Engineer: The target is a DUF721 domain-containing protein from the Bacteroidota/Chlorobiota group: MVLIDFRKHAKKQTTLHDEIGDLIGAIKKQKKERFDFWYLAVGEKIGKIAAPTFKKHGVLYVTVVNPVSRFELTRMKQEILEKVNGILDENKKLKDIIFK

The starting minibinder is: SNQDLRISAGFIAAIRRTLNRIKREAAAQPYPRELGRLLRQALRIFAQIQRANAAVRRDEDNDDVFELLGQEADVLEEIYDIVQ

The two are predicted to dock like this:
């Protein structure tokens, strides 16, 4: 039985390469999750044609794939804003959404 | 993860820990000269991240923090390709 060898070889070893890779992954996760609230609020259909690009001063800027969809989504702005704000924490609620 | 996209003190500490380790290992053994350049760039971006994150308070956007995180990840990917 090699129980003693297991414990000596089980010493934690995180290579620098692995540590950097883990950090990169954690950063990408933070970035990806930044706009998760959008897709939760609007669903897959709208999410495929409209993607948030940035937020500034409580305004979310959403890029839309074509002008017809941009016009249609703009007409629905208040409904979409209410859906989005329904899932955001109070201190994160949007003032407006701009479709561009 | 949480809907508040603010960077936690723990996440800041994780970035600091990894950059400090790169610095130590770059000093302890030969790496390509490019590693030093990339590390200096990563440290400059990290300083900007810390300042931008500290400025995220009431009603302030966190866009600067996430743009800087993207830049940091890009530099870290280059370092990742060099380091074993």
């Amino acid at each position: 039985m090699v129980l003693i060898d297991f414990r000596k070889h089980a010493k934690k070893q995180t290579t620098l390469h692995d540590e950097i890779g883990d950090l990169i992954g954690a950063i990408k996760k933070q970035k990806k999750e930044r706009f998760d609230f959008w897709y939760l609020a609007v669903g897959e259909k709208i999410g495929k044609i409209a993607a948030p690009t940035f937020k500034k001063h409580g305004v979310l800027y959403v890029t839309v794939v074509n002008p017809v969809s941009r016009f249609e989504l703009t007409r629905m702005k208040q409904e979409i804003l209410e859906k989005v704000n329904g899932i955001l924490d109070e201190n994160k609620k949007l003032k407006d959404i701009i479709f561009k | 993860s949480n809907q508040d996209l603010r960077i936690s003190a723990g996440f800041i500490a994780a970035i600091r820990r990894t950059l400090n380790r790169i610095k130590r290992e770059a000093a302890a053994q030969p790496y390509p000269r490019e590693l030093g350049r990339l590390l200096r760039q990563a440290l400059r971006i990290f300083a900007q991240i810390q300042r931008a994150n500290a400025a995220v308070r009431r009603d302030e956007d966190n866009d600067d923090v996430f743009e800087l995180l993207g830049q940091e990840a890009d530099v870290l990917e280059e370092i990742y390709d060099i380091v074993q």

Where do they meet?

Analyst: Binder helices 1 and 3 lie against a helical stretch of the target, from Leu16 to Arg34, with hydrophobic Ile20, Leu23, Ile24 and Ile27 at its center. The binder loop before helix 3 reaches target Lys55, His57 and Gly58. All structures and binding outcomes here are computed, not measured.

Engineer: Is the Gly70Asp variant a tighter or a looser binder than the start?

Analyst: Neither; predicted affinity is about the same. Gly70, in helix 3, only grazes target Lys31, whereas aspartate forms a salt bridge with it. Binder Asp61 meanwhile loses its hydrogen bond to the backbone of target Gly58, which may offset the gain. Glycine stays.

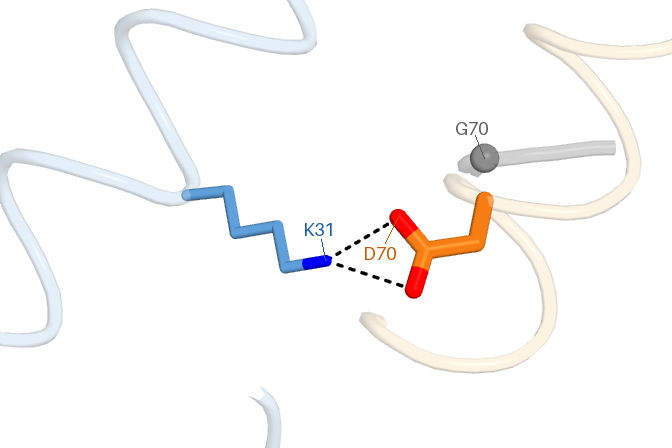
Gly70Asp beside target Lys31, with the old side chain gray, the new one orange and target residues blue. In every panel, a dashed line is a polar contact in that particular model; the description keeps to bonds found in a majority of the models.

Engineer: Rate Phe11Met: helps, hurts, or neutral?

Analyst: It helps, by the prediction. Both side chains reach from helix 1 to target Ala26, Ile27 and Gln30, but flexible methionine may fit that surface better than a rigid ring. Binder Asp63 and Glu67 also gain contact with target Phe54. This variant becomes the parent sequence, the one later substitutions build on.

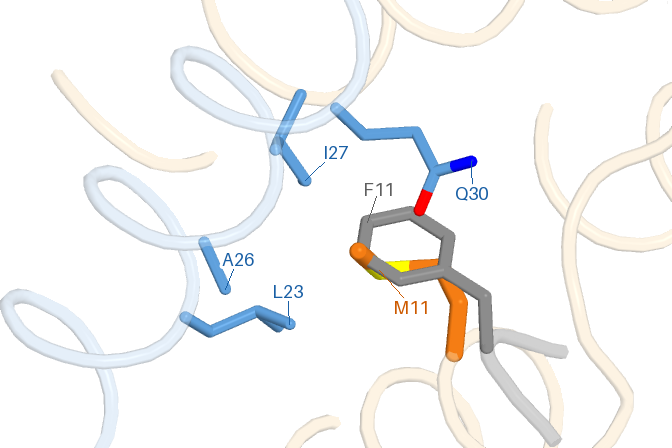
Phe11Met with target Leu23, Ala26, Ile27 and Gln30.

Engineer: I'm thinking about Arg21Gln. Worth it?

Analyst: Not for binding; no change is expected. Arg21, in helix 1, touches target Leu16, hydrogen-bonds to the Thr14 backbone and forms a salt bridge with Glu19. Glutamine offers only a hydrogen bond to Glu19, and binder Thr18 loses touch with that residue. The charge appears dispensable, though arginine stays.

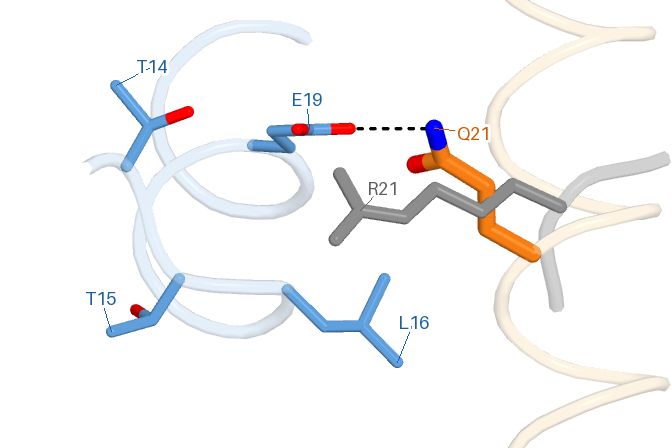
Arg21Gln with target Thr14, Thr15, Leu16 and Glu19.

Engineer: If the binder carried Thr18Tyr, would binding get stronger?

Analyst: No, it is predicted to weaken. Thr18, in helix 1, hydrogen-bonds to target Glu19 and nestles against Ile20 and Leu23. Tyrosine still touches Glu19 and Leu23 but loses the hydrogen bond and Ile20. Binder Ala73 and Leu76 also lose hydrophobic contacts, suggesting that the ring wedges the surfaces apart.

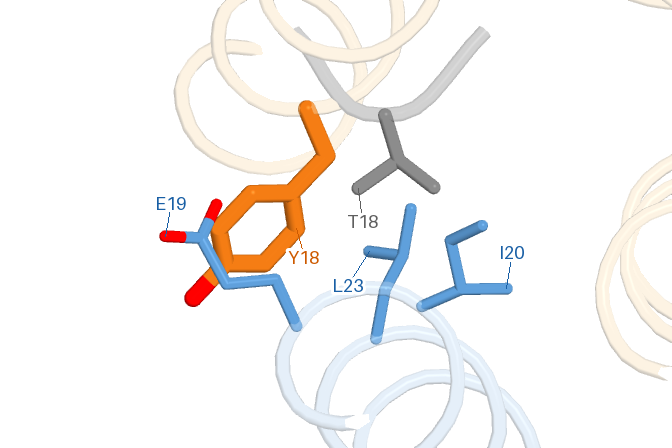
Thr18Tyr with target Glu19, Ile20 and Leu23.

Engineer: Does Leu69Trp make this a weaker binder?

Analyst: Yes, weaker in the prediction. Leu69, in helix 3, rests against target Ile27. Tryptophan keeps that contact and reaches Gln30, but binder Ile7 and Phe66 lose theirs with Gln30. The large indole probably crowds its neighbors out.

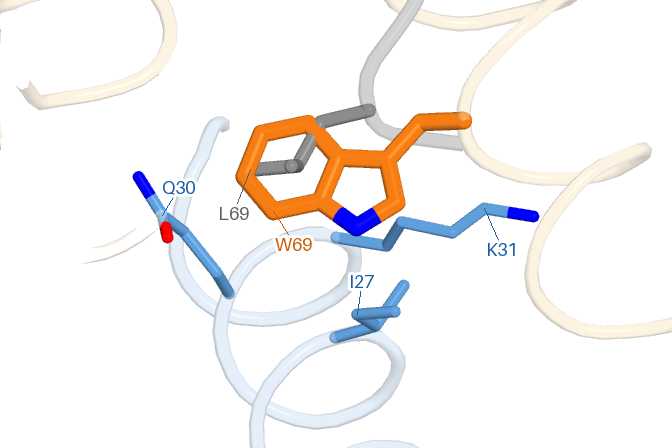
Leu69Trp with target Ile27, Gln30 and Lys31.

Engineer: Is Thr18Lys tighter or looser than the parent sequence?

Analyst: Looser, as modelled. Lysine trades threonine's hydrogen bond to target Glu19 for a salt bridge and, like tyrosine, keeps Leu23 but misses Ile20. Binder Asp63 and Asp64 also lose polar links to target Lys55 and Lys56. Both results suggest that this position needs a compact side chain, so threonine stays.

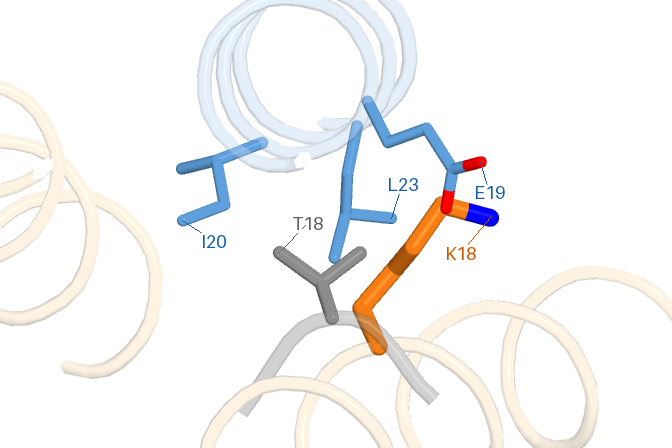
Thr18Lys with target Glu19, Ile20 and Leu23.

Engineer: How would you rate Tyr80Ser?

Analyst: It is predicted to help. Tyr80, late in helix 3, covers target His17, Ile20, Gly21 and Ile24, and hydrogen-bonds to His17 through its backbone. Serine touches less, but stays against Ile20 and makes its own hydrogen bond to His17. Farther off, binder Asn62 gains a hydrogen bond to the target His57 backbone and Glu67 a salt bridge with target Lys56, while Thr18 loses some contact with target Glu19. Removing the ring may let the binder settle better. The parent sequence now carries Met11 and Ser80.

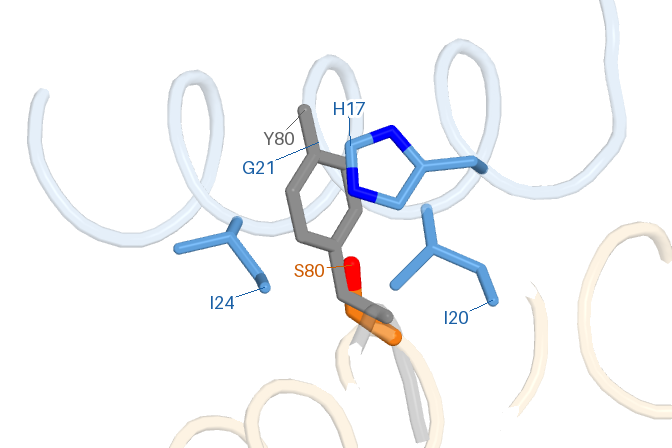
Tyr80Ser with target His17, Ile20, Gly21 and Ile24.

Engineer: Is Glu25Tyr worth making?

Analyst: Not for binding, which is expected to stay level. Either side chain leans from helix 1 against target Leu16, and the ring finds no additional partner. Glutamate stays.

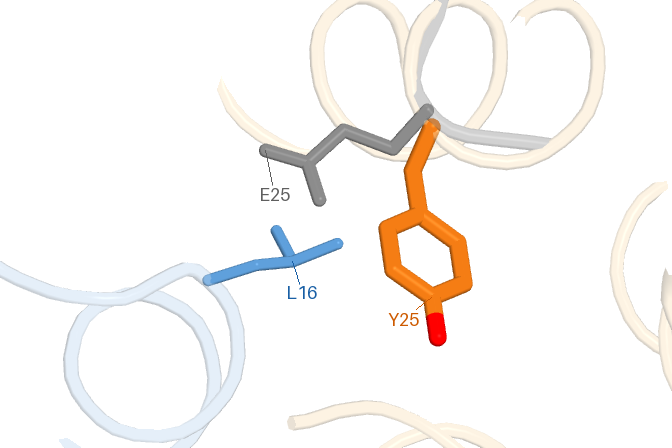
Glu25Tyr with target Leu16.

Engineer: Would Leu5Glu strengthen binding?

Analyst: No, predicted binding falls sharply. Leu5, in the N-terminal loop, only brushes target Arg34. Glutamate forms a salt bridge with it and touches Lys55, while binder Gln3 reaches target Leu88 and Asp89. However, binder Asp61 loses its salt bridge to Lys55, and Asn62 its hold on target Lys56 and His57. The new acid may compete with the binder's already acidic loop at 61 to 63.

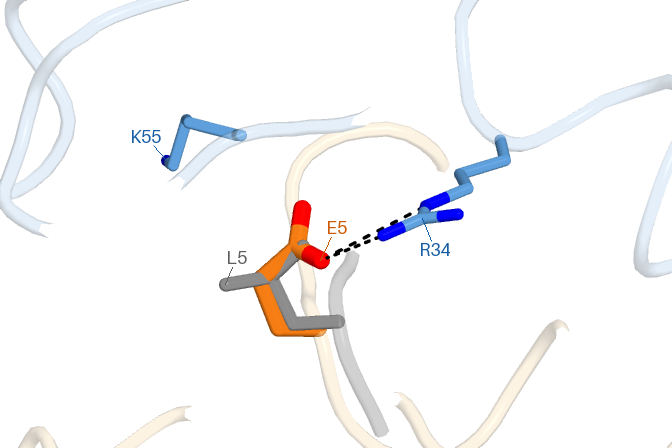
Leu5Glu with target Arg34 and Lys55, the old binder laid onto the new pose.

Engineer: Does Met11Phe weaken the current parent sequence?

Analyst: Yes, it is computed to be weaker. Phenylalanine meets the same target residues, Ala26, Ile27 and Gln30. Binder Asp61 gains contact with target Lys55, but Asn62 loses its bond to His57. Methionine is thus favored with either tyrosine or serine at 80, perhaps for its shape, and it stays.

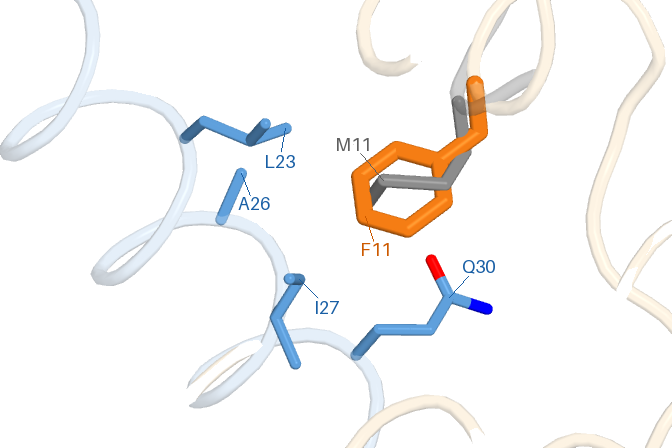
Met11Phe with target Leu23, Ala26, Ile27 and Gln30.

Engineer: Tighter or looser with Glu67His?

Analyst: Looser, the prediction says. Glu67, in helix 3, lies against target Phe54 and pairs with Lys56. Histidine keeps the Phe54 contact but lacks the negative charge for the salt bridge, a likely cause of the drop. Binder Asn62 also loses its bond to target His57.

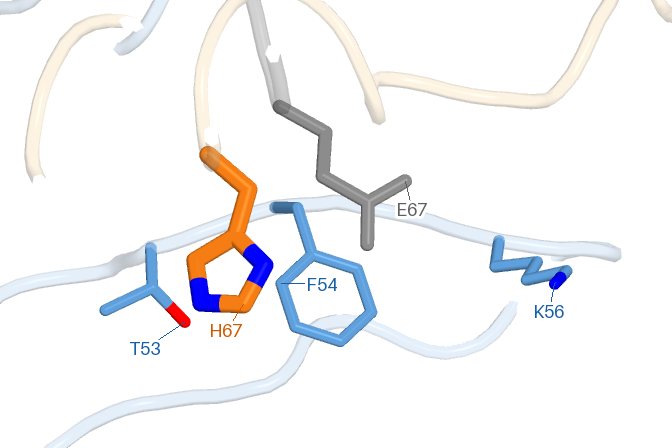
Glu67His with target Thr53, Phe54 and Lys56.

Engineer: Rate Gly70Asp again, now with Met11 and Ser80 present.

Analyst: It hurts, and the predicted loss is large. Glycine has no lasting target contact here, and aspartate again pairs with target Lys31. This time binder Asn62 loses target Lys56 and His57, and Asp63 loses its backbone pairing with target Lys55. The same salt bridge may now pull the binder away from loop contacts that the starting design lacks. A neutral substitution need not stay neutral as the parent sequence changes.

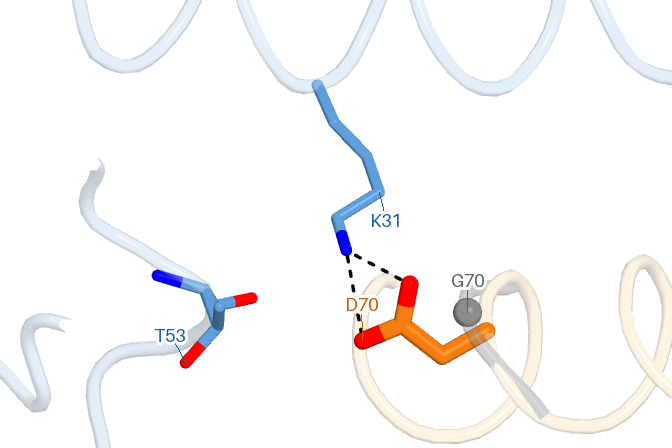
Gly70Asp with target Lys31 and Thr53.

Engineer: What about Arg6Ser? Worth it?

Analyst: Probably not; binding is predicted to fall steeply. Both residues, in the N-terminal loop, merely skim target Gln30, so direct contacts don't explain it. Binder Asn62, Asp63 and Asp64 lose polar links to target His57, Lys55 and Lys56, respectively, which hints at an indirect structural role for arginine.

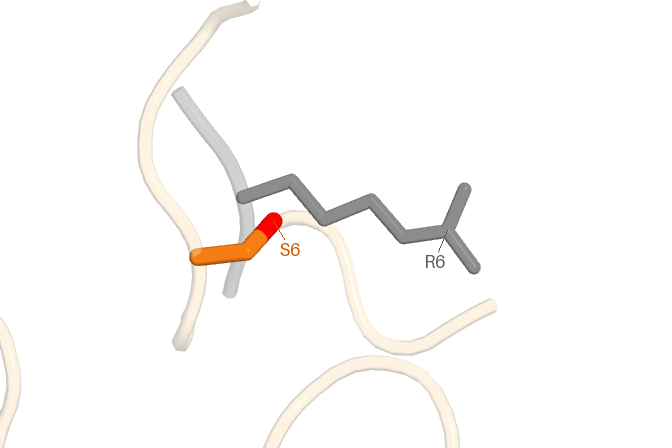
Arg6Ser, with no target residue close enough to be drawn.

Engineer: With Ser8Ala, would binding get stronger?

Analyst: No, it is expected to be much weaker. Ser8, just before helix 1, has only a faint contact with target Gln30, and alanine has no steady one. Binder Asp61 gains contact with target Lys55, but Asn62 loses Lys56 and His57, and Asp63 its backbone pairing with Lys55. Serine's hydroxyl may cap the helix, though the contacts don't establish that.

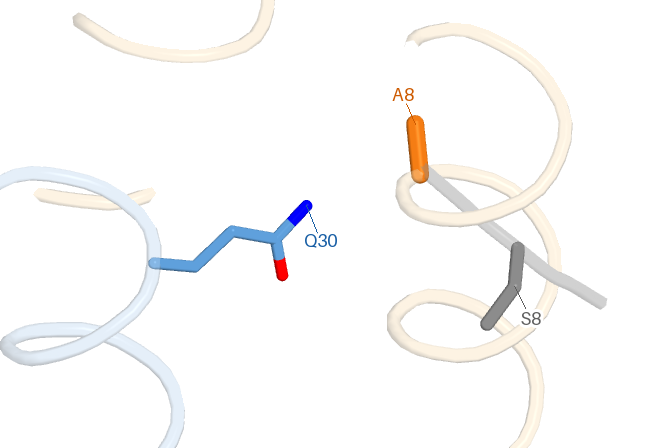
Ser8Ala with target Gln30.

Engineer: Does Asp61Glu weaken binding?

Analyst: Yes, in the prediction it does. Asp61, in the loop before helix 3, forms a salt bridge with target Lys55. Glutamate instead makes hydrogen bonds to the backbone of target His57 and Gly58. The charge is unchanged, so the extra methylene probably spoils the geometry for pairing with the lysine.

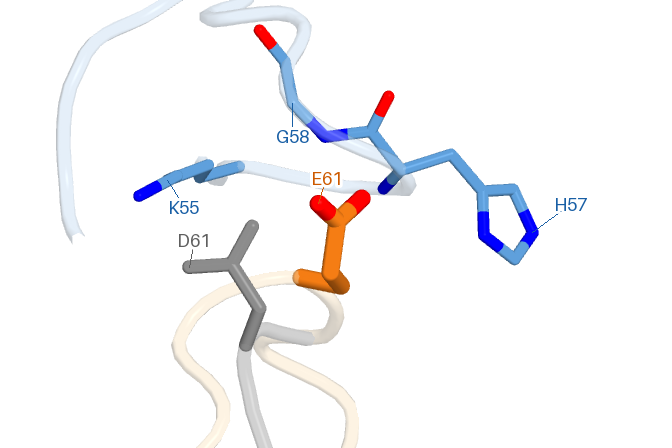
Asp61Glu with target Lys55, His57 and Gly58.

Engineer: Is the Glu77Phe variant tighter or looser?

Analyst: Far looser, as computed. Glutamate and phenylalanine both reach from helix 3 to target Ile24, so the ring gains no partner. Binder Ser80 loses its hydrogen bond to target His17, and Asn62 its bond to His57. The bulk may shift the helix, and an acid may better suit nearby target Lys28, which Glu77 pairs with in the starting design.

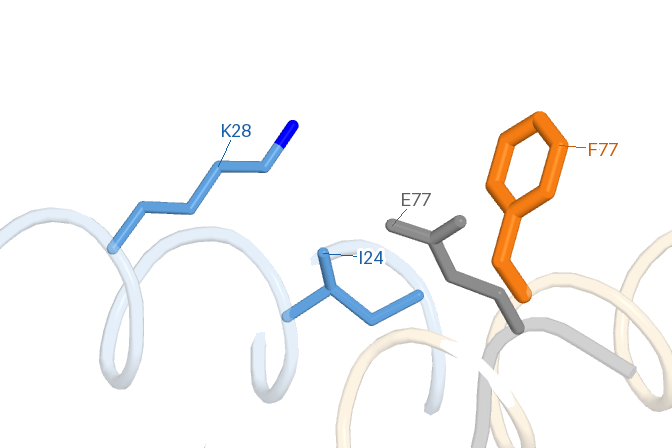
Glu77Phe with target Ile24 and Lys28.

Engineer: Which design comes out best overall?

Analyst: The one carrying Phe11Met and Tyr80Ser. It is predicted to bind far better than the start, with a confidently modelled interface. Its sequence is: SNQDLRISAGMIAAIRRTLNRIKREAAAQPYPRELGRLLRQALRIFAQIQRANAAVRRDEDNDDVFELLGQEADVLEEISDIVQ

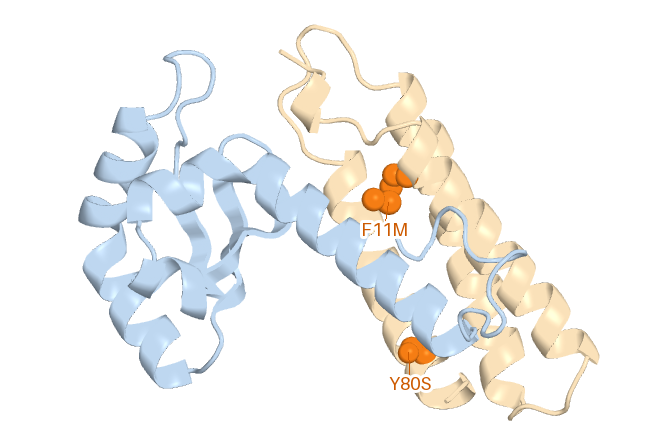
The whole final complex, target pale blue and binder pale orange, with the side chains that differ from the start as orange spheres.

Engineer: So what does this target want from a binder?

Analyst: The predictions favor modestly sized side chains over target Ile20, Leu23, Ile24 and Ile27. Binder Met11, Ile15, Ile22, Leu69, Ala73 and Leu76 supply the hydrophobic surface, although only 11 and 69 are probed here. Small hydroxyl residues suit 18 and 80, where they hydrogen-bond to target Glu19 and His17 while touching Ile20.

They also favor acids facing the target's basic patch: binder Asp61 to Lys55, Asp63 to Arg34, and Asp64 and Glu67 to Lys56. Binder Asn62's bond to the target His57 backbone is worth watching, since many weaker variants lose it. Arg6 and Ser8 are best kept despite their slight contacts, while 21 tolerates glutamine and 25 tyrosine.

The predictions argue against aromatic rings at 11, 18, 69, 77 and 80, lysine at 18, histidine at 67 and a longer acid at 61. They also disfavor new acids at 5 and 70, whose salt bridges come with the loss of contacts in the loop before helix 3.